# Redesigning an antibody against ThiS, one variant at a time

The target is the bacterial sulfur carrier protein ThiS. Residues with the prefix H: or L: belong to the antibody's heavy or light chain, numbered sequentially along each chain; residues without a prefix belong to ThiS.

Target sequence: MRISVNGETHDVKEQTTIAQLLSELGKNPKFLAVERNRELIPRAKHSDCALEEGDELEIVTLVGGG

Starting antibody, the first reference: VH: QVQLQESGPGLVKPSETLSLTCTVSGGSIDVEELAWGWIRQPPGKGLEWIGSIFYRGITEYNPSLKSRVTISVDTSKNQFSLKMNSMTAADTAVYYCARAYIFEDDDSGIIYAGGFSYWGQGTLVTVSS VL: QSALTQPPSVSGAPGQRVAISCTGSSANTGGSFVVHWYQQLPRTAPKLLIYGNNKRPSGVPDRFSGSQSGTSASLVITGLQPEDEADYFCQSYDRSLRAVVFGTGTKVTVL

Co-folded model of the target and the binder:
């Protein structure tokens, strides 16, 4: 299924959670915030949030270049 | 879509206490990634941070205002509030509530890494007799 | 009260480049200097323009860019447009004071 991450298209398996997506991207959830369709998904809910076709994710990176 | 709305009196007499409330809709206030701040701007002047409240009720305050400021949260109403004692004419300003992304670093404490990404419209508070 | 220093005003003609500096003291930056930028149109709330020195939120045009080196940061506007006429504020966090600190503000005028 196809989603958008920070305006770019990503293909993920069906039933992929936010937690699984972050792991696949090599992202540490401590250093970011995730919005799904303009709604903040709290870090505590990342493993419970299954992505759907066409979801728009904004990953807000909380640390500088590095 | 999260929205923030300030409410409270527009006029306060000198020496009295200002009380403002920020009502948050479109998202929960009780989230560990977030700080909820009060920022003010005197007419024609710059921005001054008053303070912020975090999860578990942890607060930080502008050192110059700390002795007369209290910020609190009411999670049942999805609101946070500002109380500022001993108001003077110098406190006349537009008061904003705002939301920021934070994270907690073991070495540095709380870090405002994402800036204040959502703001209320602001409310003018005039201190006059 | 400690503030980040910005020039009071800058100006440019439409299509030109302007740059706004934001300077902290070495005593107040505590090593890593992370800066956010806000645009404030007349009689409106500030709007987050750049966060984490150089990141643009969705919806911010790419003619706005940020950079940081040492105790100084810069906001650059290329292809200056009439609607860019506004006040611009930088903001950082002073770890020794445990306080959010805003810059003094810069008025951008489009000639």
């Amino acid at each position: 299924m196809r989603i958008s991450v920070n305006g770019e298209t990503h293909d993920v398996k069906e039933q992929t959670t936010i937690a699984q997506l972050l792991s696949e991207l090599g992202k540490n959830p401590k250093f970011l915030a995730v919005e799904r369709n303009r709604e903040l998904i709290p870090r505590a809910k990342h493993s419970d949030c299954a992505l759907e076709e066409g979801d728009e994710l904004e990953i807000v990176t909380l640390v500088g270049g590095g | 879509q999260v929205q923030l709305q300030e409410s409270g009196p527009g006029l306060v007499k000198p020496s009295e206490t200002l009380s403002l409330t920020c009502t948050v809709s479109g998202g929960s206030i009780d989230v560990e990634e977030l700080a909820w701040g009060w920022i003010r701007q005197p007419p024609g002047k710059g921005l001054e941070w008053i303070g912020s409240i975090f999860y578990r009720g942890i607060t930080e305050y502008n050192p110059s205002l700390k002795s007369r400021v209290t910020i609190s949260v009411d999670t049942s109403k999805n609101q946070f509030s500002l109380k500022m004692n001993s108001m003077t004419a110098a406190d006349t300003a537009v008061y904003y509530c705002a939301r920021a992304y934070i994270f907690e670093d073991d070495d540095s404490g709380i870090i405002y890494a994402g800036g204040f990404s959502y703001w209320g419209q602001g409310t003018l508070v005039t201190v006059s007799s | 009260q400690s503030a980040l220093t910005q020039p009071p005003s800058v100006s440019g003609a439409p299509g030109q480049r302007v740059a706004i500096s934001c300077t902290g003291s070495s005593a107040n930056t505590g090593g890593s200097f992370v800066v956010h930028w806000y645009q404030q149109l007349p009689r409106t709330a500030p709007k987050l323009l750049i966060y984490g020195n150089n990141k643009r939120p969705s919806g911010v045009p790419d003619r706005f860019s940020g950079s940081q080196s040492g105790t100084s940061a810069s906001l650059v506007i290329t292809g200056l447009q009439p609607e860019d006429e506004a006040d611009y504020f930088c903001q950082s966090y002073d770890r020794s004071l445990r306080a959010v600190v805003f810059g003094t503000g810069t008025k951008v005028t489009v000639l």

Every structure and outcome below is computed by a structure prediction model, and none has been tested by experiment.

## 1. L:T29S

What happens when L:T29, in CDR-L1, takes the substitution L:T29S? In the reference, this threonine has no lasting contact with ThiS.

Prediction: The predicted effect is neutral, and the reference stays. L:S29 has no lasting contact either. Threonine and serine are both small and polar, so a swap away from the target probably changes little.

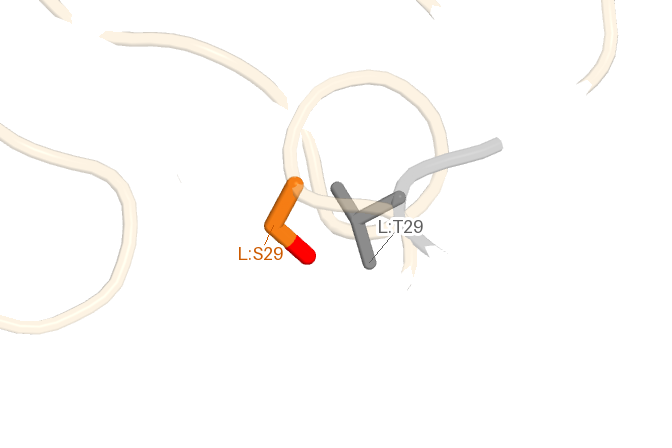
L:T29S, with the old side chain in gray and the new one in orange; no target residue (blue in these close-ups) is near enough to be drawn. Each close-up shows one of several predicted models, with close polar atoms joined by dashes; only those that persist from model to model count as bonds in the text.

## 2. H:L34M with H:Y118F

What if two heavy-chain positions change together, H:L34M in CDR-H1 and H:Y118F in CDR-H3? H:L34 packs against L40, while H:Y118 makes only marginal contact with E35.

Prediction: The predicted effect is negative, so the reference is unchanged. The model gives no trustworthy placement for this variant, and its new contacts cannot be read. Methionine is hydrophobic like leucine, so chemistry alone does not explain the drop, and the pair leaves the blame unassigned.

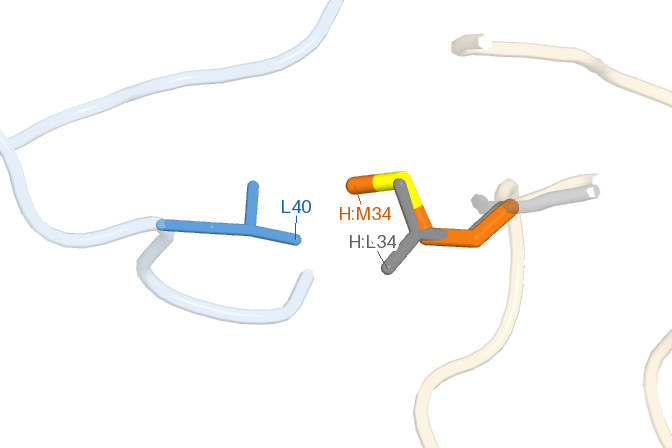
H:L34M, with the variant laid onto the earlier design's pose, beside L40.

## 3. H:L34F with H:Y101M and L:Y51G

How does the reference take three substitutions at once: H:L34F in CDR-H1, H:Y101M in CDR-H3 and L:Y51G in the light-chain framework? H:L34 packs against L40. H:Y101 packs against A33, L40, V60 and L62 and hydrogen-bonds to E35. L:Y51 lies against V60.

Prediction: This variant is not carried forward, as the predicted effect is negative. Its binding pose is too uncertain to interpret. One likely factor is the loss of two aromatic rings from the interface, though the three changes cannot be separated.

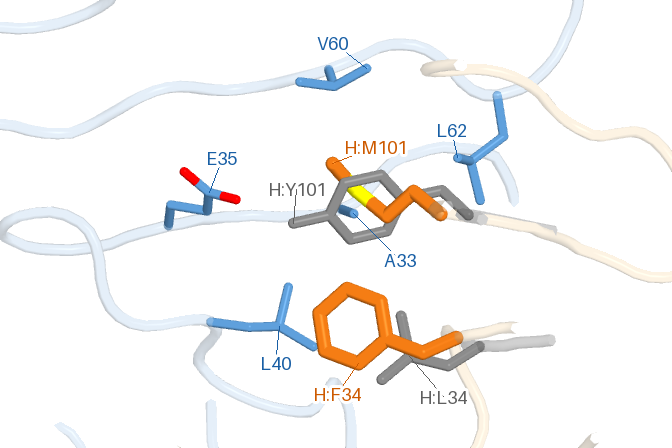
H:Y101M and H:L34F, with A33, E35, L40, V60 and L62.

## 4. H:Y118L

What does H:Y118L do on its own? H:Y118, in CDR-H3, only grazes E35 in the reference.

Prediction: The predicted effect is neutral; the reference stands. H:L118 has no lasting contact with the target. The marginal touch on E35 probably contributed little, so giving up both the ring and its hydroxyl costs little here.

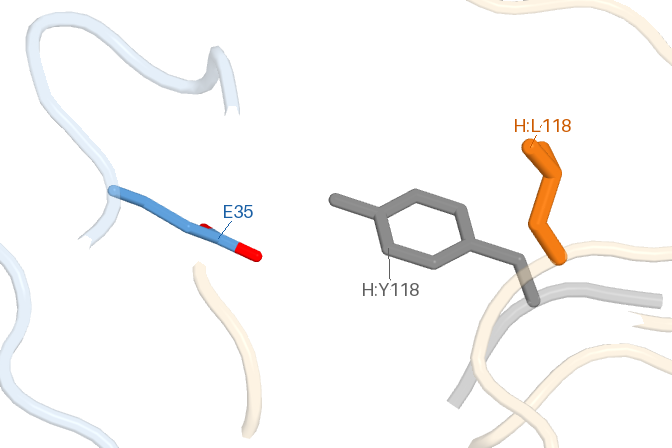
H:Y118L, with E35.

## 5. H:A35Y

Can a position that doesn't touch ThiS still matter? H:A35, in CDR-H1, has no lasting target contact, and the substitution H:A35Y replaces its very small side chain with a large aromatic one.

Prediction: The predicted effect is positive, and this variant becomes the reference. H:Y35 does not contact the target either. The pose shifts, and H:A113 loses its packing on L62. The contacts do not explain the gain; the added bulk may act indirectly, through the antibody's own structure.

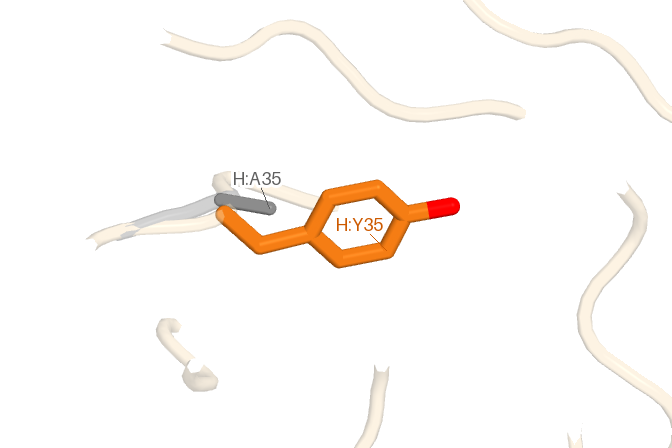
H:A35Y, with no target residue near enough to be drawn.

## 6. H:I102T

What if H:I102, in CDR-H3, becomes a smaller, polar residue through H:I102T? The isoleucine has no lasting contact with ThiS in the reference.

Prediction: Here the predicted effect is negative, and the reference with H:Y35 is kept. H:T102 touches R43 only marginally, while H:E104 gains a backbone-to-backbone hydrogen bond with K30. Neither change accounts for the loss, so the cause stays open.

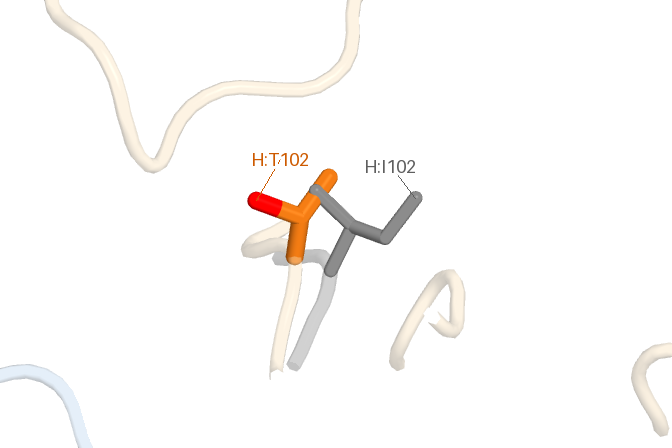
H:I102T, with no target residue near enough to be drawn.

## 7. H:D106Q with H:G115W and H:F116M

What do three substitutions in CDR-H3 do together: H:D106Q, H:G115W and H:F116M? In the reference H:D106 packs against F31, while H:G115 and H:F116 have no lasting target contact.

Prediction: The predicted effect is strongly positive, and the triple variant becomes the reference. The pose shifts. H:Q106 packs on V63 and G64 and pairs with G64 backbone to backbone; H:W115 packs on V60; H:M116 still makes no lasting contact. H:E32 now packs on R43, and H:E33 on A33 and L62. In exchange, H:Y101 leaves V60 and H:F103 leaves F31. Tryptophan's broad aromatic surface plausibly suits V60, but no single substitution can claim the gain.

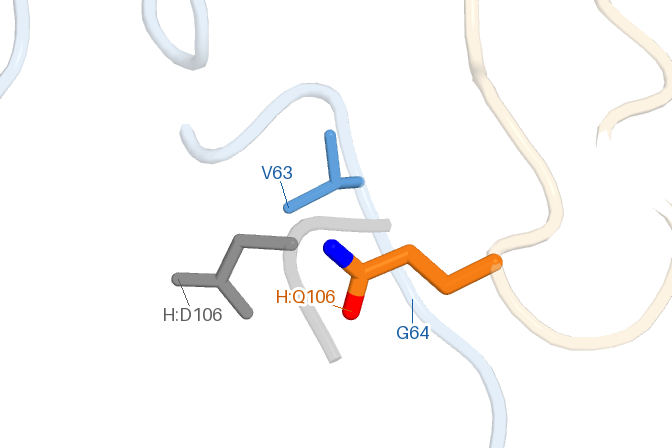
H:D106Q, with the old binder laid onto the new pose, beside V63 and G64.

## 8. H:E104V with L:Y51H

What follows from H:E104V in CDR-H3 and L:Y51H in the light-chain framework? H:E104 forms backbone-to-backbone hydrogen bonds with L62 and G64. L:Y51 hydrogen-bonds to E58 and packs against V60.

Prediction: The reference remains in place, since the predicted effect is negative. H:V104 keeps both backbone bonds and adds packing on F31, but L:H51 only skims V60 and no longer bonds to E58. Elsewhere, H:E33 loses L62, and H:D107 loses both its packing on G65 and its hydrogen bond to the backbone of G66. Histidine's smaller ring may cover V60 less well, though the two substitutions are not separated.

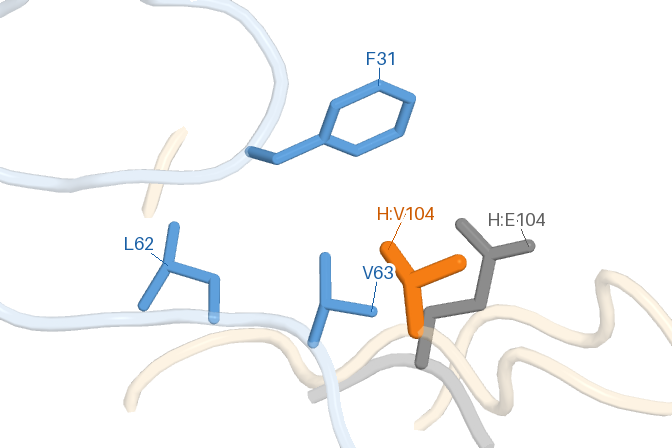
H:E104V, with F31, L62 and V63.

## 9. H:L34F with H:R99H and H:D107N

How does the reference respond to H:L34F in CDR-H1 together with H:R99H and H:D107N in CDR-H3? H:L34 packs against L40, and H:R99 brushes E35 and L40. H:D107 packs on G65 and G66, and its side chain hydrogen-bonds to the backbone of G66.

Prediction: The predicted effect is strongly negative, and the reference does not change. No reliable pose emerges from which to read new contacts. Phenylalanine's extra bulk may fit poorly where H:L34 meets L40, but any of the three could be responsible.

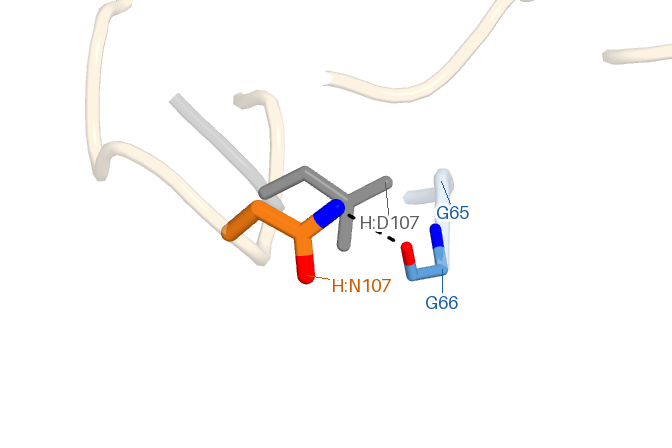
H:D107N, with G65 and G66.

## 10. H:E32M with H:E33S and L:S58D

What if both CDR-H1 acids are replaced, by H:E32M and H:E33S, alongside L:S58D in CDR-L2? H:E32 packs on R43 and forms a salt bridge with it. H:E33 packs on A33, P42, R43 and L62, and its side chain hydrogen-bonds to the backbone of R43. L:S58 packs on R38, and its backbone hydrogen-bonds to E58.

Prediction: Once more the reference holds; the predicted effect is strongly negative. The model is unsure where this variant sits. A likely contributor is the removal of two negative charges beside the positive R43, although L:S58D could also play a part.

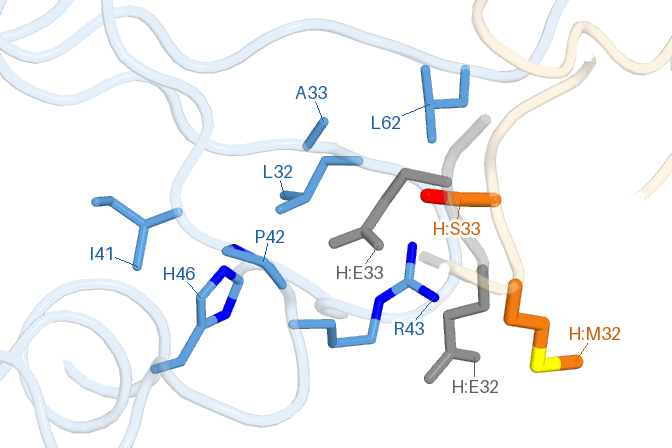
H:E33S and H:E32M, with the variant laid onto the earlier design's pose, beside L32, A33, I41, P42, R43, H46 and L62.

## 11. H:Y101Q with H:I102L and L:S58T

What happens with H:Y101Q and H:I102L in CDR-H3 plus L:S58T in CDR-L2? H:Y101 packs on A33, L40 and L62 and hydrogen-bonds to E35. H:I102 just reaches L62. L:S58 packs on R38 and bonds to E58 through its backbone.

Prediction: This combination is set aside, its predicted effect strongly negative. The modelled placement is too doubtful to yield contacts. Glutamine has no aromatic ring to lay against A33, L40 and L62, which may matter most, but the other two substitutions are not ruled out.

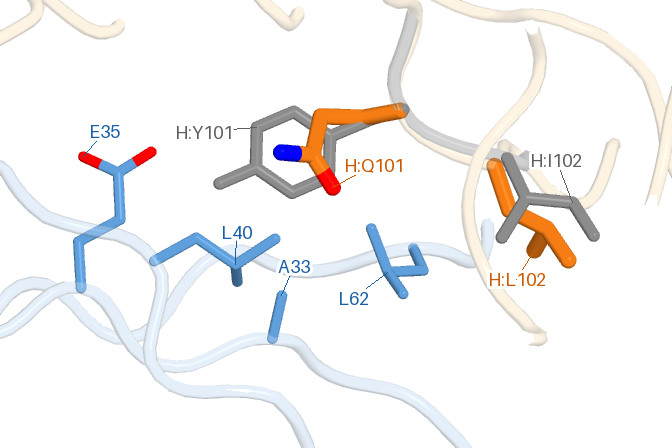
H:Y101Q and H:I102L, with the variant laid onto the earlier design's pose, beside A33, E35, L40 and L62.

## 12. H:F103R

Can a long, charged side chain replace the aromatic one in CDR-H3, through H:F103R? H:F103 packs on L62, V63 and G64.

Prediction: The predicted effect is strongly negative, and the reference is retained. H:R103 reaches T61 through G65, but every contact is marginal. H:E33 also loses L62, H:Q106 its backbone bond with G64, and H:D107 its packing on G65. A positive charge is probably a poor match for this largely nonpolar surface.

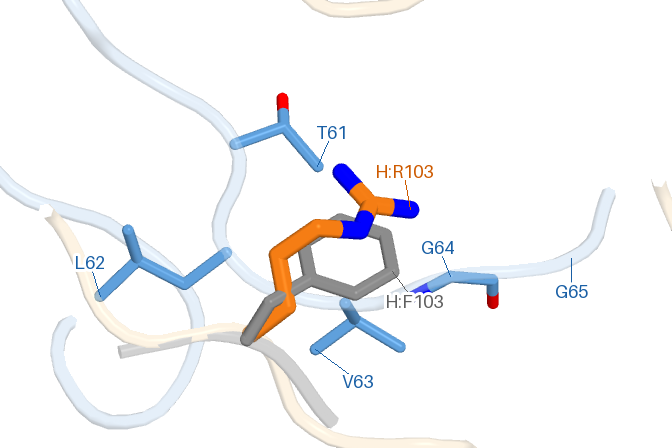
H:F103R, with T61, L62, V63, G64 and G65.

## 13. H:I102T with L:S32L

What if H:I102T, in CDR-H3, is paired with L:S32L, in CDR-L1? H:I102 makes marginal contact with L62, and L:S32 packs on G65.

Prediction: The predicted effect is positive, and this variant becomes the reference. H:T102 touches L62 as lightly as before, while L:L32 packs on G64 as well as G65. Leucine's larger nonpolar surface may explain the gain, though the pair was not split. H:I102T alone was negative on an earlier reference, so its effect may depend on context.

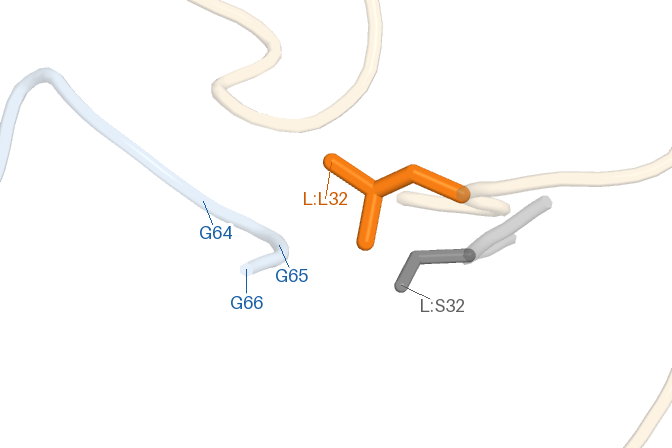
L:S32L, with G64, G65 and G66.

## 14. H:F103V

Is a smaller hydrophobic residue enough at H:F103? The substitution H:F103V tests the CDR-H3 phenylalanine that packs on L62, V63 and G64.

Prediction: The predicted effect is strongly negative; the reference is not replaced. H:V103 packs only on V63. H:Q106 loses its packing on G64, and H:D107 loses both G65 and its bond to the backbone of G66. Valine stays hydrophobic, so the likely shortfall is size and the missing ring.

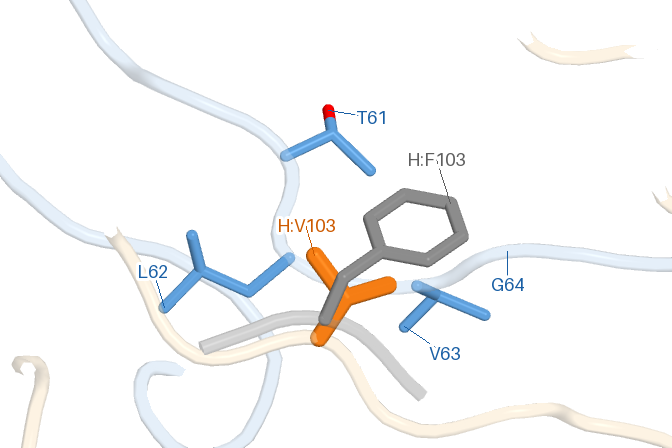
H:F103V, with T61, L62, V63 and G64.

## 15. H:T102I with H:S108I and L:L32S

What if both substitutions of variant 13 are reversed, by H:T102I and L:L32S, while H:S108I is added in CDR-H3? H:T102 grazes L62, L:L32 packs on G64 and G65, and H:S108 has no lasting contact.

Prediction: The predicted effect is negative, and the reference survives. H:I102 now packs on L62 and H:R99 gains a salt bridge with E35, but L:S32 merely grazes G65 and H:Q106 loses its packing on G64. H:I108 stays clear of the target. Weaker cover over the glycines may outweigh the gains, though the three changes remain entangled.

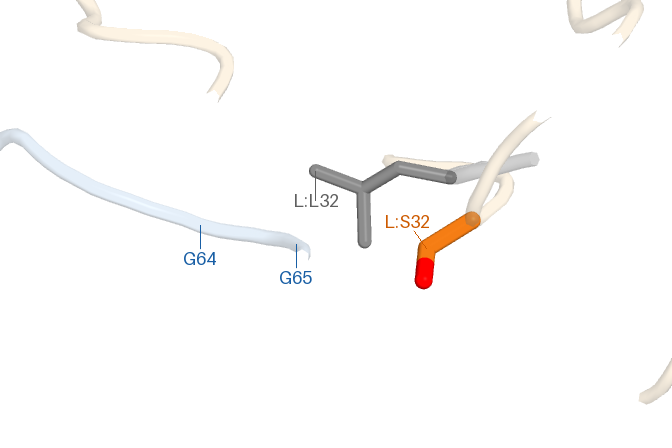
L:L32S, with G64 and G65.

## The final design

The overall best is variant 13, predicted to be far better than the starting antibody. It carries H:A35Y, H:I102T, H:D106Q, H:G115W, H:F116M and L:S32L.

Final sequence: VH: QVQLQESGPGLVKPSETLSLTCTVSGGSIDVEELYWGWIRQPPGKGLEWIGSIFYRGITEYNPSLKSRVTISVDTSKNQFSLKMNSMTAADTAVYYCARAYTFEDQDSGIIYAGWMSYWGQGTLVTVSS VL: QSALTQPPSVSGAPGQRVAISCTGSSANTGGLFVVHWYQQLPRTAPKLLIYGNNKRPSGVPDRFSGSQSGTSASLVITGLQPEDEADYFCQSYDRSLRAVVFGTGTKVTVL

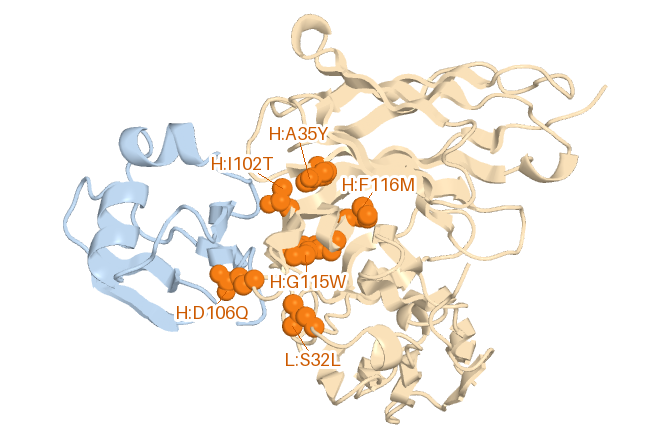
The whole final complex, with ThiS in pale blue, the antibody in pale orange and the side chains that differ from the start as orange spheres.

## What does ThiS want from a binder?

The predictions favor a large aromatic side chain at H:F103, over L62, V63 and G64. This is the best-supported lesson: arginine and valine, each tried alone, were both strongly negative.

Around it, they favor tyrosine at H:Y101, packing on A33, L40 and L62 and bonding to E35, and leucine at H:L34 against L40. Acids at H:E32 and H:E33 suit the positive R43. Replacements at these four positions lost only in combinations, so their individual weight is uncertain.

Along G64 to G66, the favored design uses H:Q106, H:D107 and a nonpolar L:L32, with H:E104 adding backbone bonds. At V60 it uses the aromatic H:W115 and L:Y51. These roles also rest on grouped changes.

Positions off the interface vary: L:T29 and H:Y118 tolerated single changes, H:A35Y helped without touching ThiS, and H:I102 seems to depend on context. The predictions advise against charge or lost bulk at H:F103, and suggest caution in removing the CDR-H1 acids or the ring at H:Y101. Whether any of these antibodies binds ThiS remains unknown.